# Designing a minibinder against a Malassezia Cx9C protein

The target is mitochondrial Cx9C motif-containing protein 4 from Malassezia.

Target sequence: MAVDPANPCQPHACDIQACIQRNQFQQERCEHLVKKLYACCAAFYEKHGRDTECVSCPKPEAVDRKRAAWGDSH

Starting binder: SKKEVKKAIKKNSKLLEKDAKGLLKKKKGKISKKTEKKAEKFVEEVIKEIKQIGKLTASSVQAAFHAAFVQVLDILN

Predicted starting complex, target first:
């Protein structure tokens, strides 16, 4: 997958959809890929500001909520 | 080119709709009707939003739709 500067996390998003499709929509088998996307998105927002648009990323609040649920809130 | 972008939007819109439908079928009975409608509405709205993004390439269209699919997952969980 091509990486665009405006979409630095695109490969992670693509991997998730492929994994979900491959695993009969069993999301739990793809959780590790979701974690990678959210880590990438959190770094993007930290670097560029939480008001910055990132096409491949959930909203900053959703990223925070999901990472907290995984125990990454520190 | 504009022709490549139009093809990518058509292809990826169909894929997003198909994949969202698959998730909804898998989750039937486990989610509320309100949540189901929220996901359906989001898919319709995100397709319109992506069509309105000014500087698109075929790869950036694909990226936007992959990100939209991740948001569908978030809505359904």
């Amino acid at each position: 997958m091509a990486v665009d500067p405006a979409n630095p996390c695109q490969p992670h998003a693509c991997d998730i959809q492929a994994c979900i499709q491959r695993n009969q929509f069993q999301q739990e088998r793809c959780e590790h890929l979701v974690k990678k996307l959210y880590a990438c998105c959190a770094a993007f927002y930290e670097k560029h500001g939480r008001d910055t648009e990132c096409v491949s990323c959930p909203k900053p609040e959703a990223v925070d909520r999901k990472r907290a649920a995984w125990g990454d809130s520190h | 080119s504009k022709k490549e972008v139009k093809k990518a939007i058509k292809k990826n819109s169909k894929l997003l709709e198909k994949d969202a439908k698959g998730l909804l079928k898998k989750k039937k009975g486990k989610i509320s009707k309100k949540t189901e409608k929220k996901a359906e509405k989001f898919v319709e709205e995100v397709i319109k939003e992506i069509k309105q993004i000014g500087k698109l390439t075929a790869s950036s269209v694909q990226a936007a739709f992959h990100a939209a699919f991740v948001q569908v997952l978030d809505i359904l969980n």

All structures and binding effects described here are predicted by computer rather than measured in a laboratory.

## L23Q, F69S and L73V

With L23Q, F69S and L73V, the modelled interaction gets weaker, so the starting design stays. In that design, binder Leu23 rests against target Phe25, while Phe69 and Leu73 on the binder's third helix both cover target Ile20. The candidate has no reliable placement on the target, perhaps because these residues all become smaller or more polar.

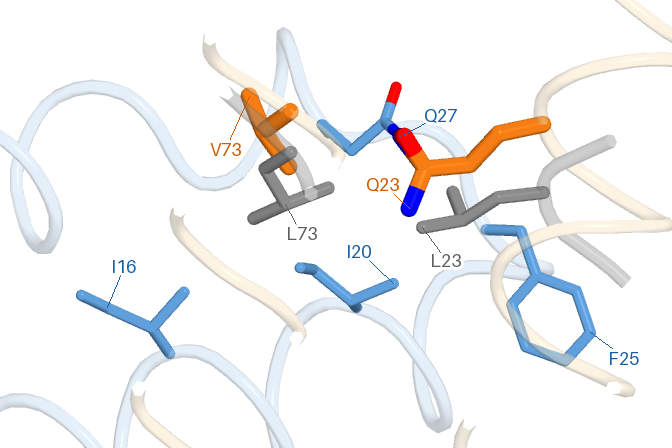
Binder mutations L23Q and L73V near target Ile16, Ile20, Phe25 and Gln27, with old side chains in gray, new ones in orange and target residues in blue. Here and below, any dashes link polar atoms that lie close in one sampled model; the text follows the consensus of the predictions, so the two can differ.

## L23I, F65K and A67V

The combination of L23I, F65K and A67V comes out behind the starting design in the prediction and is dropped. Originally, binder Phe65 only grazes target Gln17, and Ala67 sits against target Ser56. Valine might crowd that spot, but the new complex is too uncertain to single out a cause.

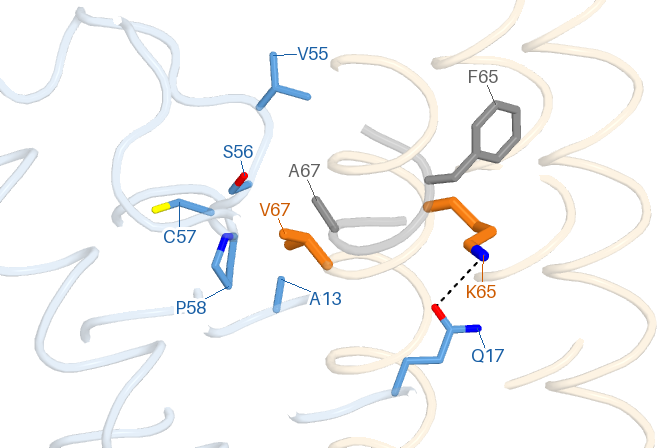
Binder mutations A67V and F65K with target Ala13, Gln17, Val55, Ser56 and Pro58.

## S59R

S59R leaves predicted binding essentially unchanged and is not kept. Binder Ser59 has no consistent partner, whereas the longer arginine hydrogen-bonds to the backbone of target Ala2. Meanwhile, the hydrogen bond from binder Asn77 to target Gln27 disappears. A new contact does not guarantee a net gain.

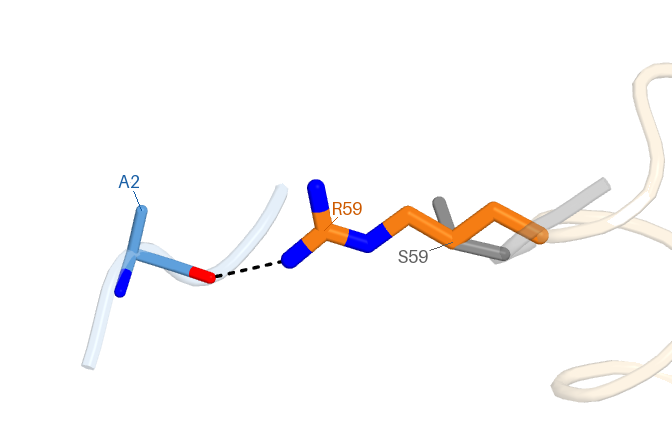
Binder mutation S59R with target Ala2.

## K26V and F69Y

K26V and F69Y together strengthen the modelled interaction, making this the best design so far. Binder Tyr69 lies against target Gln17 and Ile20 as phenylalanine did, and Val26, like the lysine before it, only brushes target Gln24 and Phe25. Binder Leu73 gains a backbone hydrogen bond with target Gln27, while the bonds from binder Asp19 to target Gln17 and from Asn77 to Gln27 are lost. These contacts do not clearly explain the improvement.

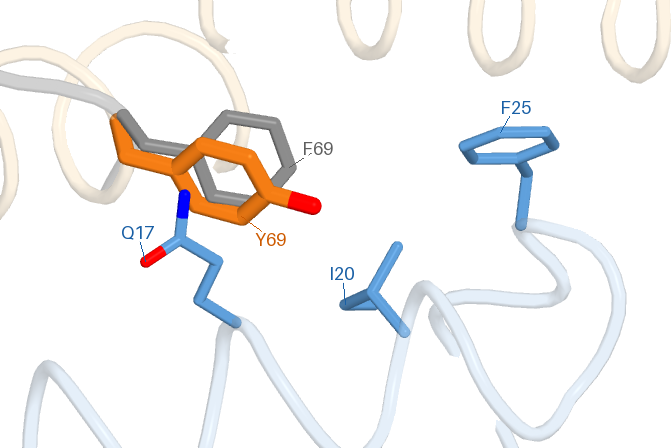
Binder mutation F69Y with target Gln17, Ile20 and Phe25.

## S59D, Y69Q and L73D

Adding S59D, Y69Q and L73D makes the modelled interaction far weaker, and the candidate is discarded. Binder Tyr69 and Leu73, which cover target Ile20, become polar and charged respectively, and no dependable complex emerges. Burying a charge beside a nonpolar side chain is generally costly, which may contribute here.

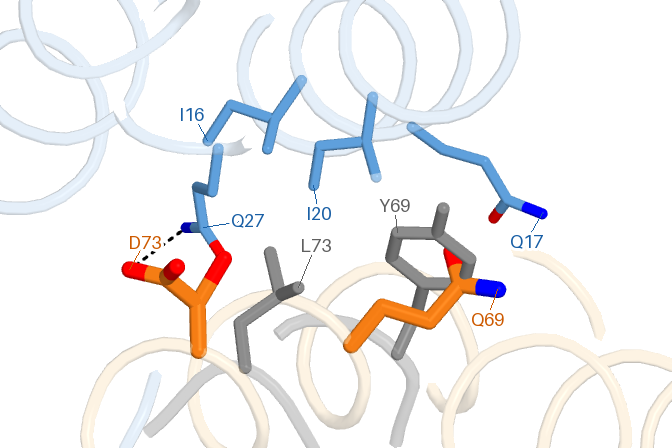
Binder mutations L73D and Y69Q with target Ile16, Gln17, Ile20 and Gln27.

## S59N

With S59N, the prediction is about level with the best design so far, so serine stays. The binder's new asparagine makes only glancing contact with target Asp4 and Gln10. Together with the arginine result, this suggests that position 59 is peripheral.

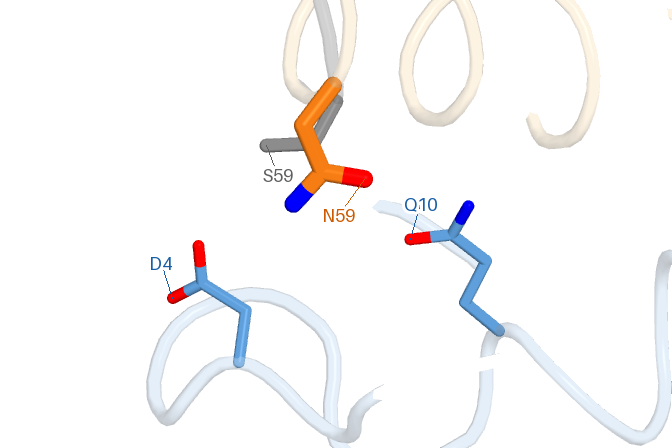
Binder mutation S59N with target Asp4 and Gln10.

## L73V

On its own, L73V weakens the modelled interaction and is rejected. Binder Leu73 fits against target Ile20 and Gln27, but with valine the binder's placement becomes uncertain. Valine is also hydrophobic, so its shorter reach or its poorer suitability for a helix is the likely problem.

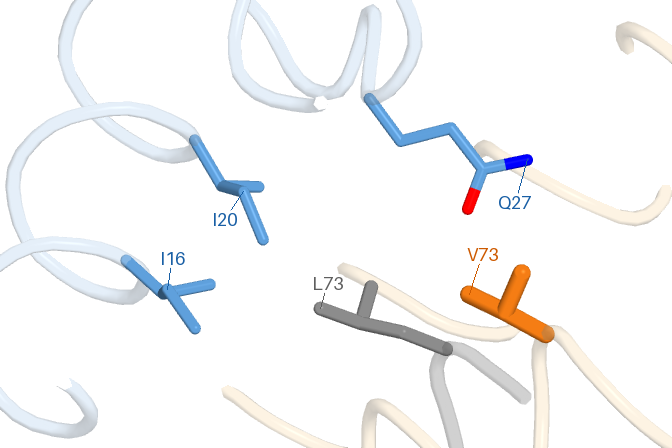
Binder mutation L73V with target Ile16, Ile20 and Gln27.

## L73N

L73N falls far behind in the prediction, and leucine is again retained. Asparagine branches as leucine does but offers target Ile20 a polar amide, and the prediction finds no convincing complex. Read alongside valine, this implies that binder position 73 needs both reach and nonpolar character.

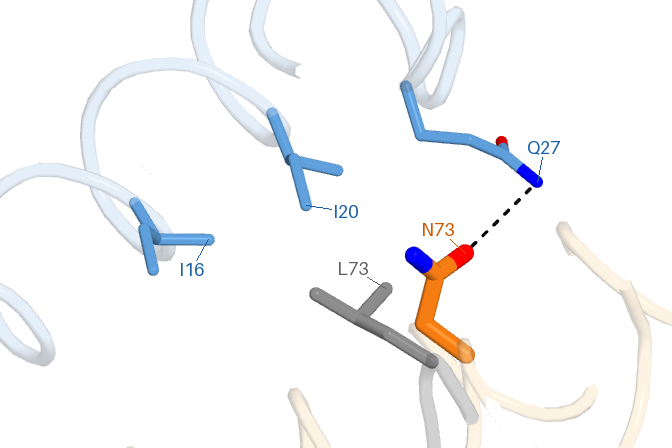
Binder mutation L73N with target Ile16, Ile20 and Gln27.

## G22N

The G22N candidate comes out ahead in the prediction and becomes the best design so far. Gly22, on the binder's first helix, hardly reaches target Phe25, whereas asparagine lies against it. Supplying a side chain probably covers more of the aromatic ring, and replacing glycine may also steady the helix.

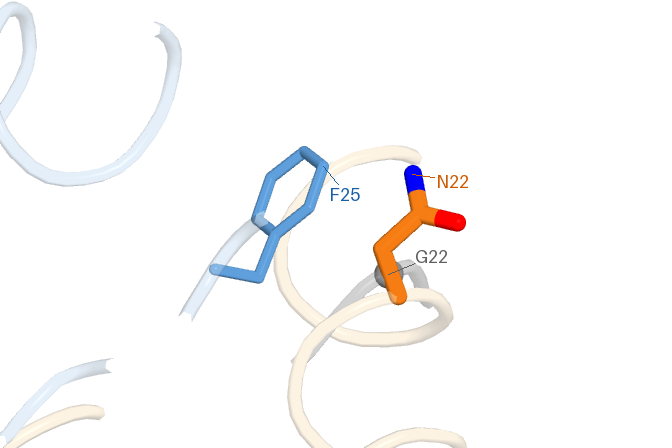
Binder mutation G22N with target Phe25.

## H66L

The modelled interaction gets stronger with H66L, which is carried forward. Binder His66 contacts target Ala13 and Cys14. Leucine keeps that contact and extends it to target Gln10 and Gln17, although binder Asn77 no longer rests on target Gln27. A nonpolar side chain plausibly suits this stretch of target helix, where even the glutamines offer hydrocarbon stems to lean on.

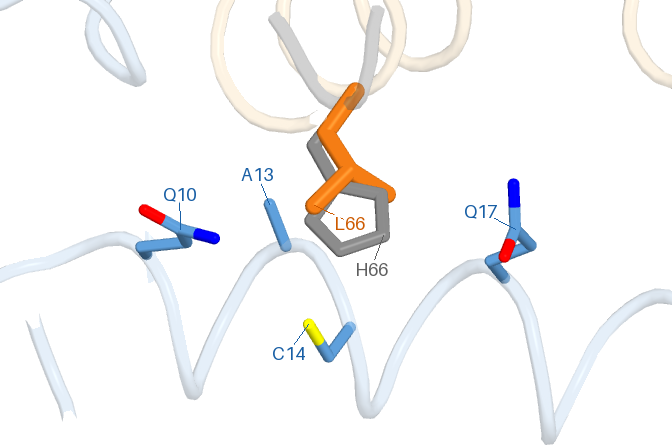
Binder mutation H66L with target Gln10, Ala13, Cys14 and Gln17.

## L66M and L73N

Pairing L66M with L73N leaves the modelled interaction much weaker, and neither is kept. The candidate replaces the binder leucines over target Ala13 and Ile20, and its position on the target is unresolved. Since L73N alone already causes a large predicted loss, this says little about methionine at 66.

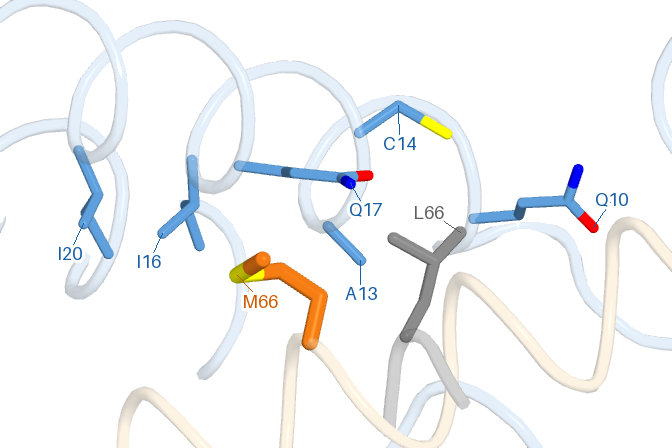
Binder mutation L66M with target Gln10, Ala13, Cys14, Ile16, Gln17 and Ile20.

## A63H, Y69F and V70L

A63H, Y69F and V70L come out behind in the prediction and are set aside. Binder Val70 touches target Leu37, and leucine also reaches target Ala13 and Ile16. Phe69 keeps tyrosine's partners, while His63 meets target Gln10 instead of Val55. However, binder Leu66 loses target Gln10, binder Lys27 loses target Gln27, and binder Asp74 loses its salt bridge to target Lys66. These losses may outweigh the wider contact at 70.

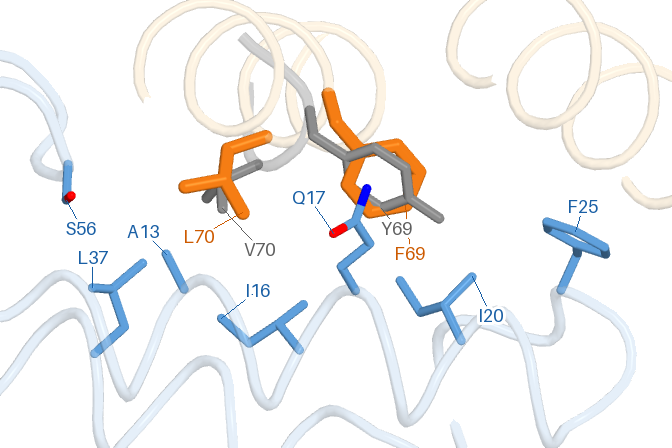
Binder mutations V70L and Y69F with target Ala13, Ile16, Gln17, Ile20, Phe25 and Leu37.

## Y69M, L76Q and N77I

Predicted binding drops sharply with Y69M, L76Q and N77I, so the best design so far stands. Binder Leu76 and Asn77 only skim the target near Gln27, whereas Tyr69 lies against target Gln17 and Ile20. Losing the ring is therefore a reasonable suspect, though the candidate yields no trustworthy structure to check.

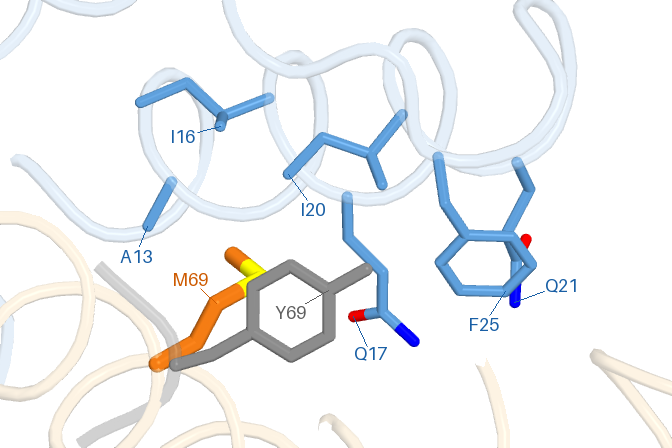
Binder mutation Y69M with target Ala13, Gln17, Ile20, Gln21 and Phe25.

## L23I

L23I makes no appreciable difference to the modelled interaction and is not adopted. The binder's isoleucine keeps leucine's contact with target Phe25 and adds target Ile20, while binder Val26 also settles against Phe25. Either hydrophobic shape seems acceptable, so the earlier loss with L23I probably arose from its companion mutations.

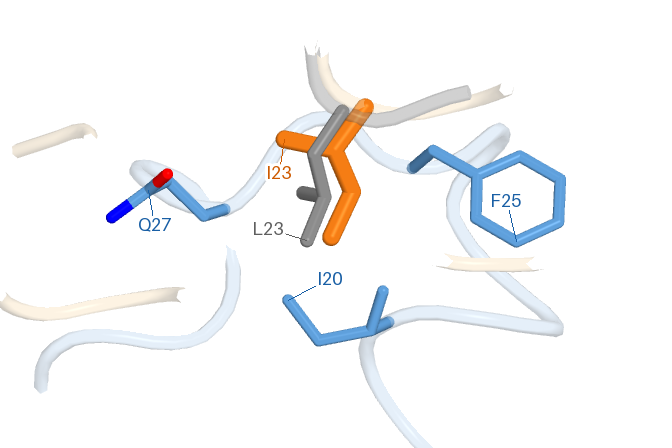
Binder mutation L23I with target Ile20, Phe25 and Gln27.

## G54P, A67G and V70I

With G54P, A67G and V70I, the modelled interaction gets stronger, and all three join the best design so far. Binder Ile70 extends valine's contact with target Leu37 to Ala13, Ile16 and Pro58. Gly67 touches target Ser56 more lightly than alanine did, and binder loop position 54 has no lasting target contact before or after. Better filling of the nonpolar patch is a plausible explanation, but leucine also spreads across it in a weaker candidate, so isoleucine's shape or the accompanying mutations may matter.

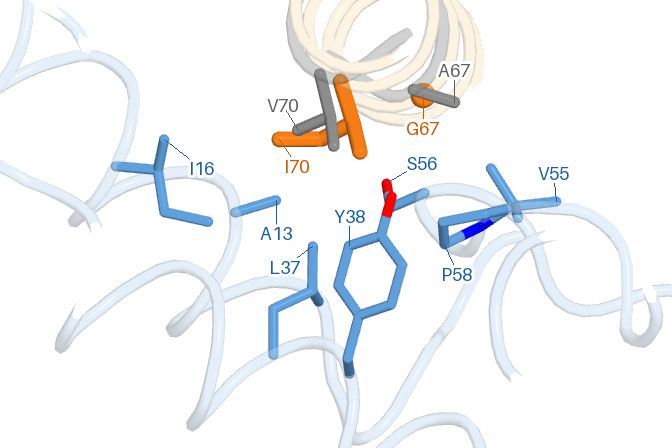
Binder mutations V70I and A67G with target Ala13, Ile16, Leu37, Val55, Ser56 and Pro58.

## Y69A, D74N and N77Y

The candidate carrying Y69A, D74N and N77Y lands far behind in the prediction and is abandoned. Binder Ala69 loses tyrosine's contacts with target Gln17 and Ile20. Asn74 trades salt bridges to target Arg65 and Lys66 for a hydrogen bond to target Tyr38, while Tyr77 keeps asparagine's partners. Binder Asp19 regains its bond to target Gln17, and binder Leu73 loses its backbone bond to target Gln27. Either the missing ring or the missing charge could contribute to the decline.

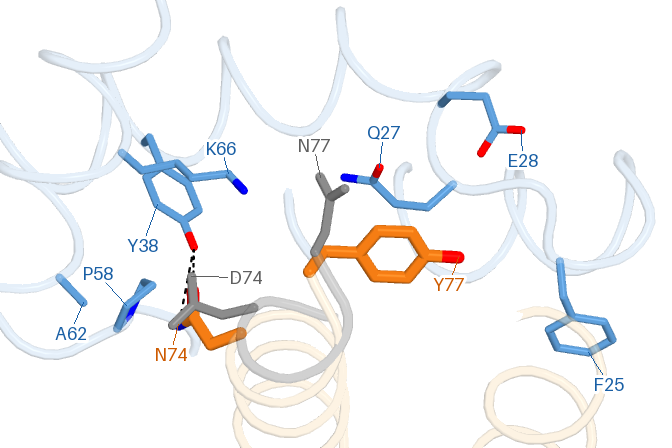
Binder mutations D74N and N77Y with target Phe25, Gln27, Tyr38, Pro58 and Lys66.

## K27L, I53M and D74V

K27L, I53M and D74V put the candidate ahead in the prediction, and all are kept. Binder Val74 gives up the salt bridges to target Arg65 and Lys66 and rests on target Pro58 instead. Binder position 27 still only grazes the target, and 53 still has no consistent contact. Target Gln27 gains contact with binder Leu23 and a hydrogen bond from Asn77, while binder Tyr69 loses target Ile20 and Leu73 loses its backbone bond.

Nonpolar contact may repay the loss of salt bridges, although no mutation is isolated. That those bridges are dispensable here points toward Y69A as the larger problem in the previous candidate.

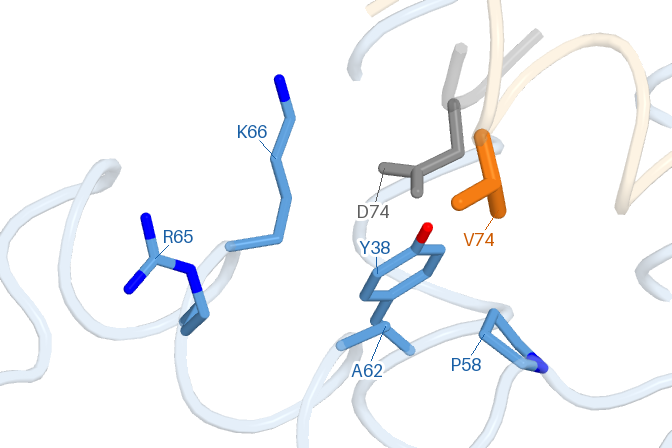
Binder mutation D74V with target Tyr38, Pro58, Ala62, Arg65 and Lys66.

## What the predictions favor

This last candidate is the best overall, with a confidently modelled interface and predicted binding far stronger than at the start. It carries G22N, K26V, K27L, I53M, G54P, H66L, A67G, F69Y, V70I and D74V.

Final binder: SKKEVKKAIKKNSKLLEKDAKNLLKVLKGKISKKTEKKAEKFVEEVIKEIKQMPKLTASSVQAAFLGAYIQVLVILN

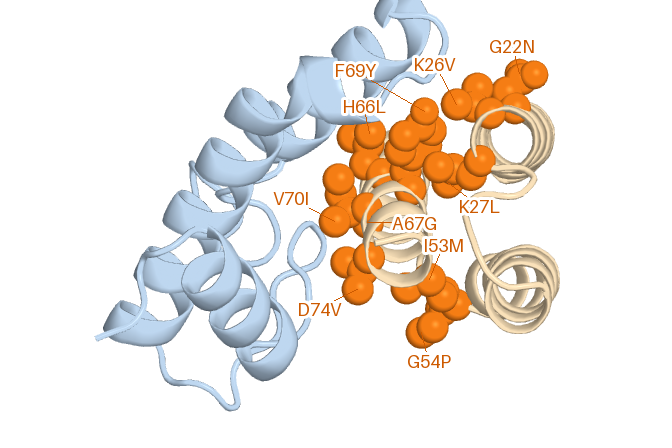
The final complex, with the target in pale blue, the binder in pale orange and side chains that differ from the start as orange spheres.

The predictions favor a largely nonpolar face on the binder's third helix. Single mutations give the clearest evidence, supporting Leu66 over target Ala13 and Cys14, and Leu73 against target Ile20 and Gln27. Combined mutations support, less directly, an aromatic ring at 69 beside target Gln17, Ile70 in the patch formed by target Ala13, Ile16, Leu37 and Pro58, and Val74 against Pro58.

On the binder's first helix, they favor surrounding target Phe25 with Asn22 and a hydrophobic residue at 23, either leucine or isoleucine. Binder Asp19 and Asn77 supply hydrogen bonds to target Gln21 and Gln27, while neither arginine nor asparagine at 59 brings a predicted gain.

Above all, the predictions argue against shortening binder Leu73 or making it polar. They also discourage removing the ring at 69, since every candidate that does so comes out behind, though always with other mutations present.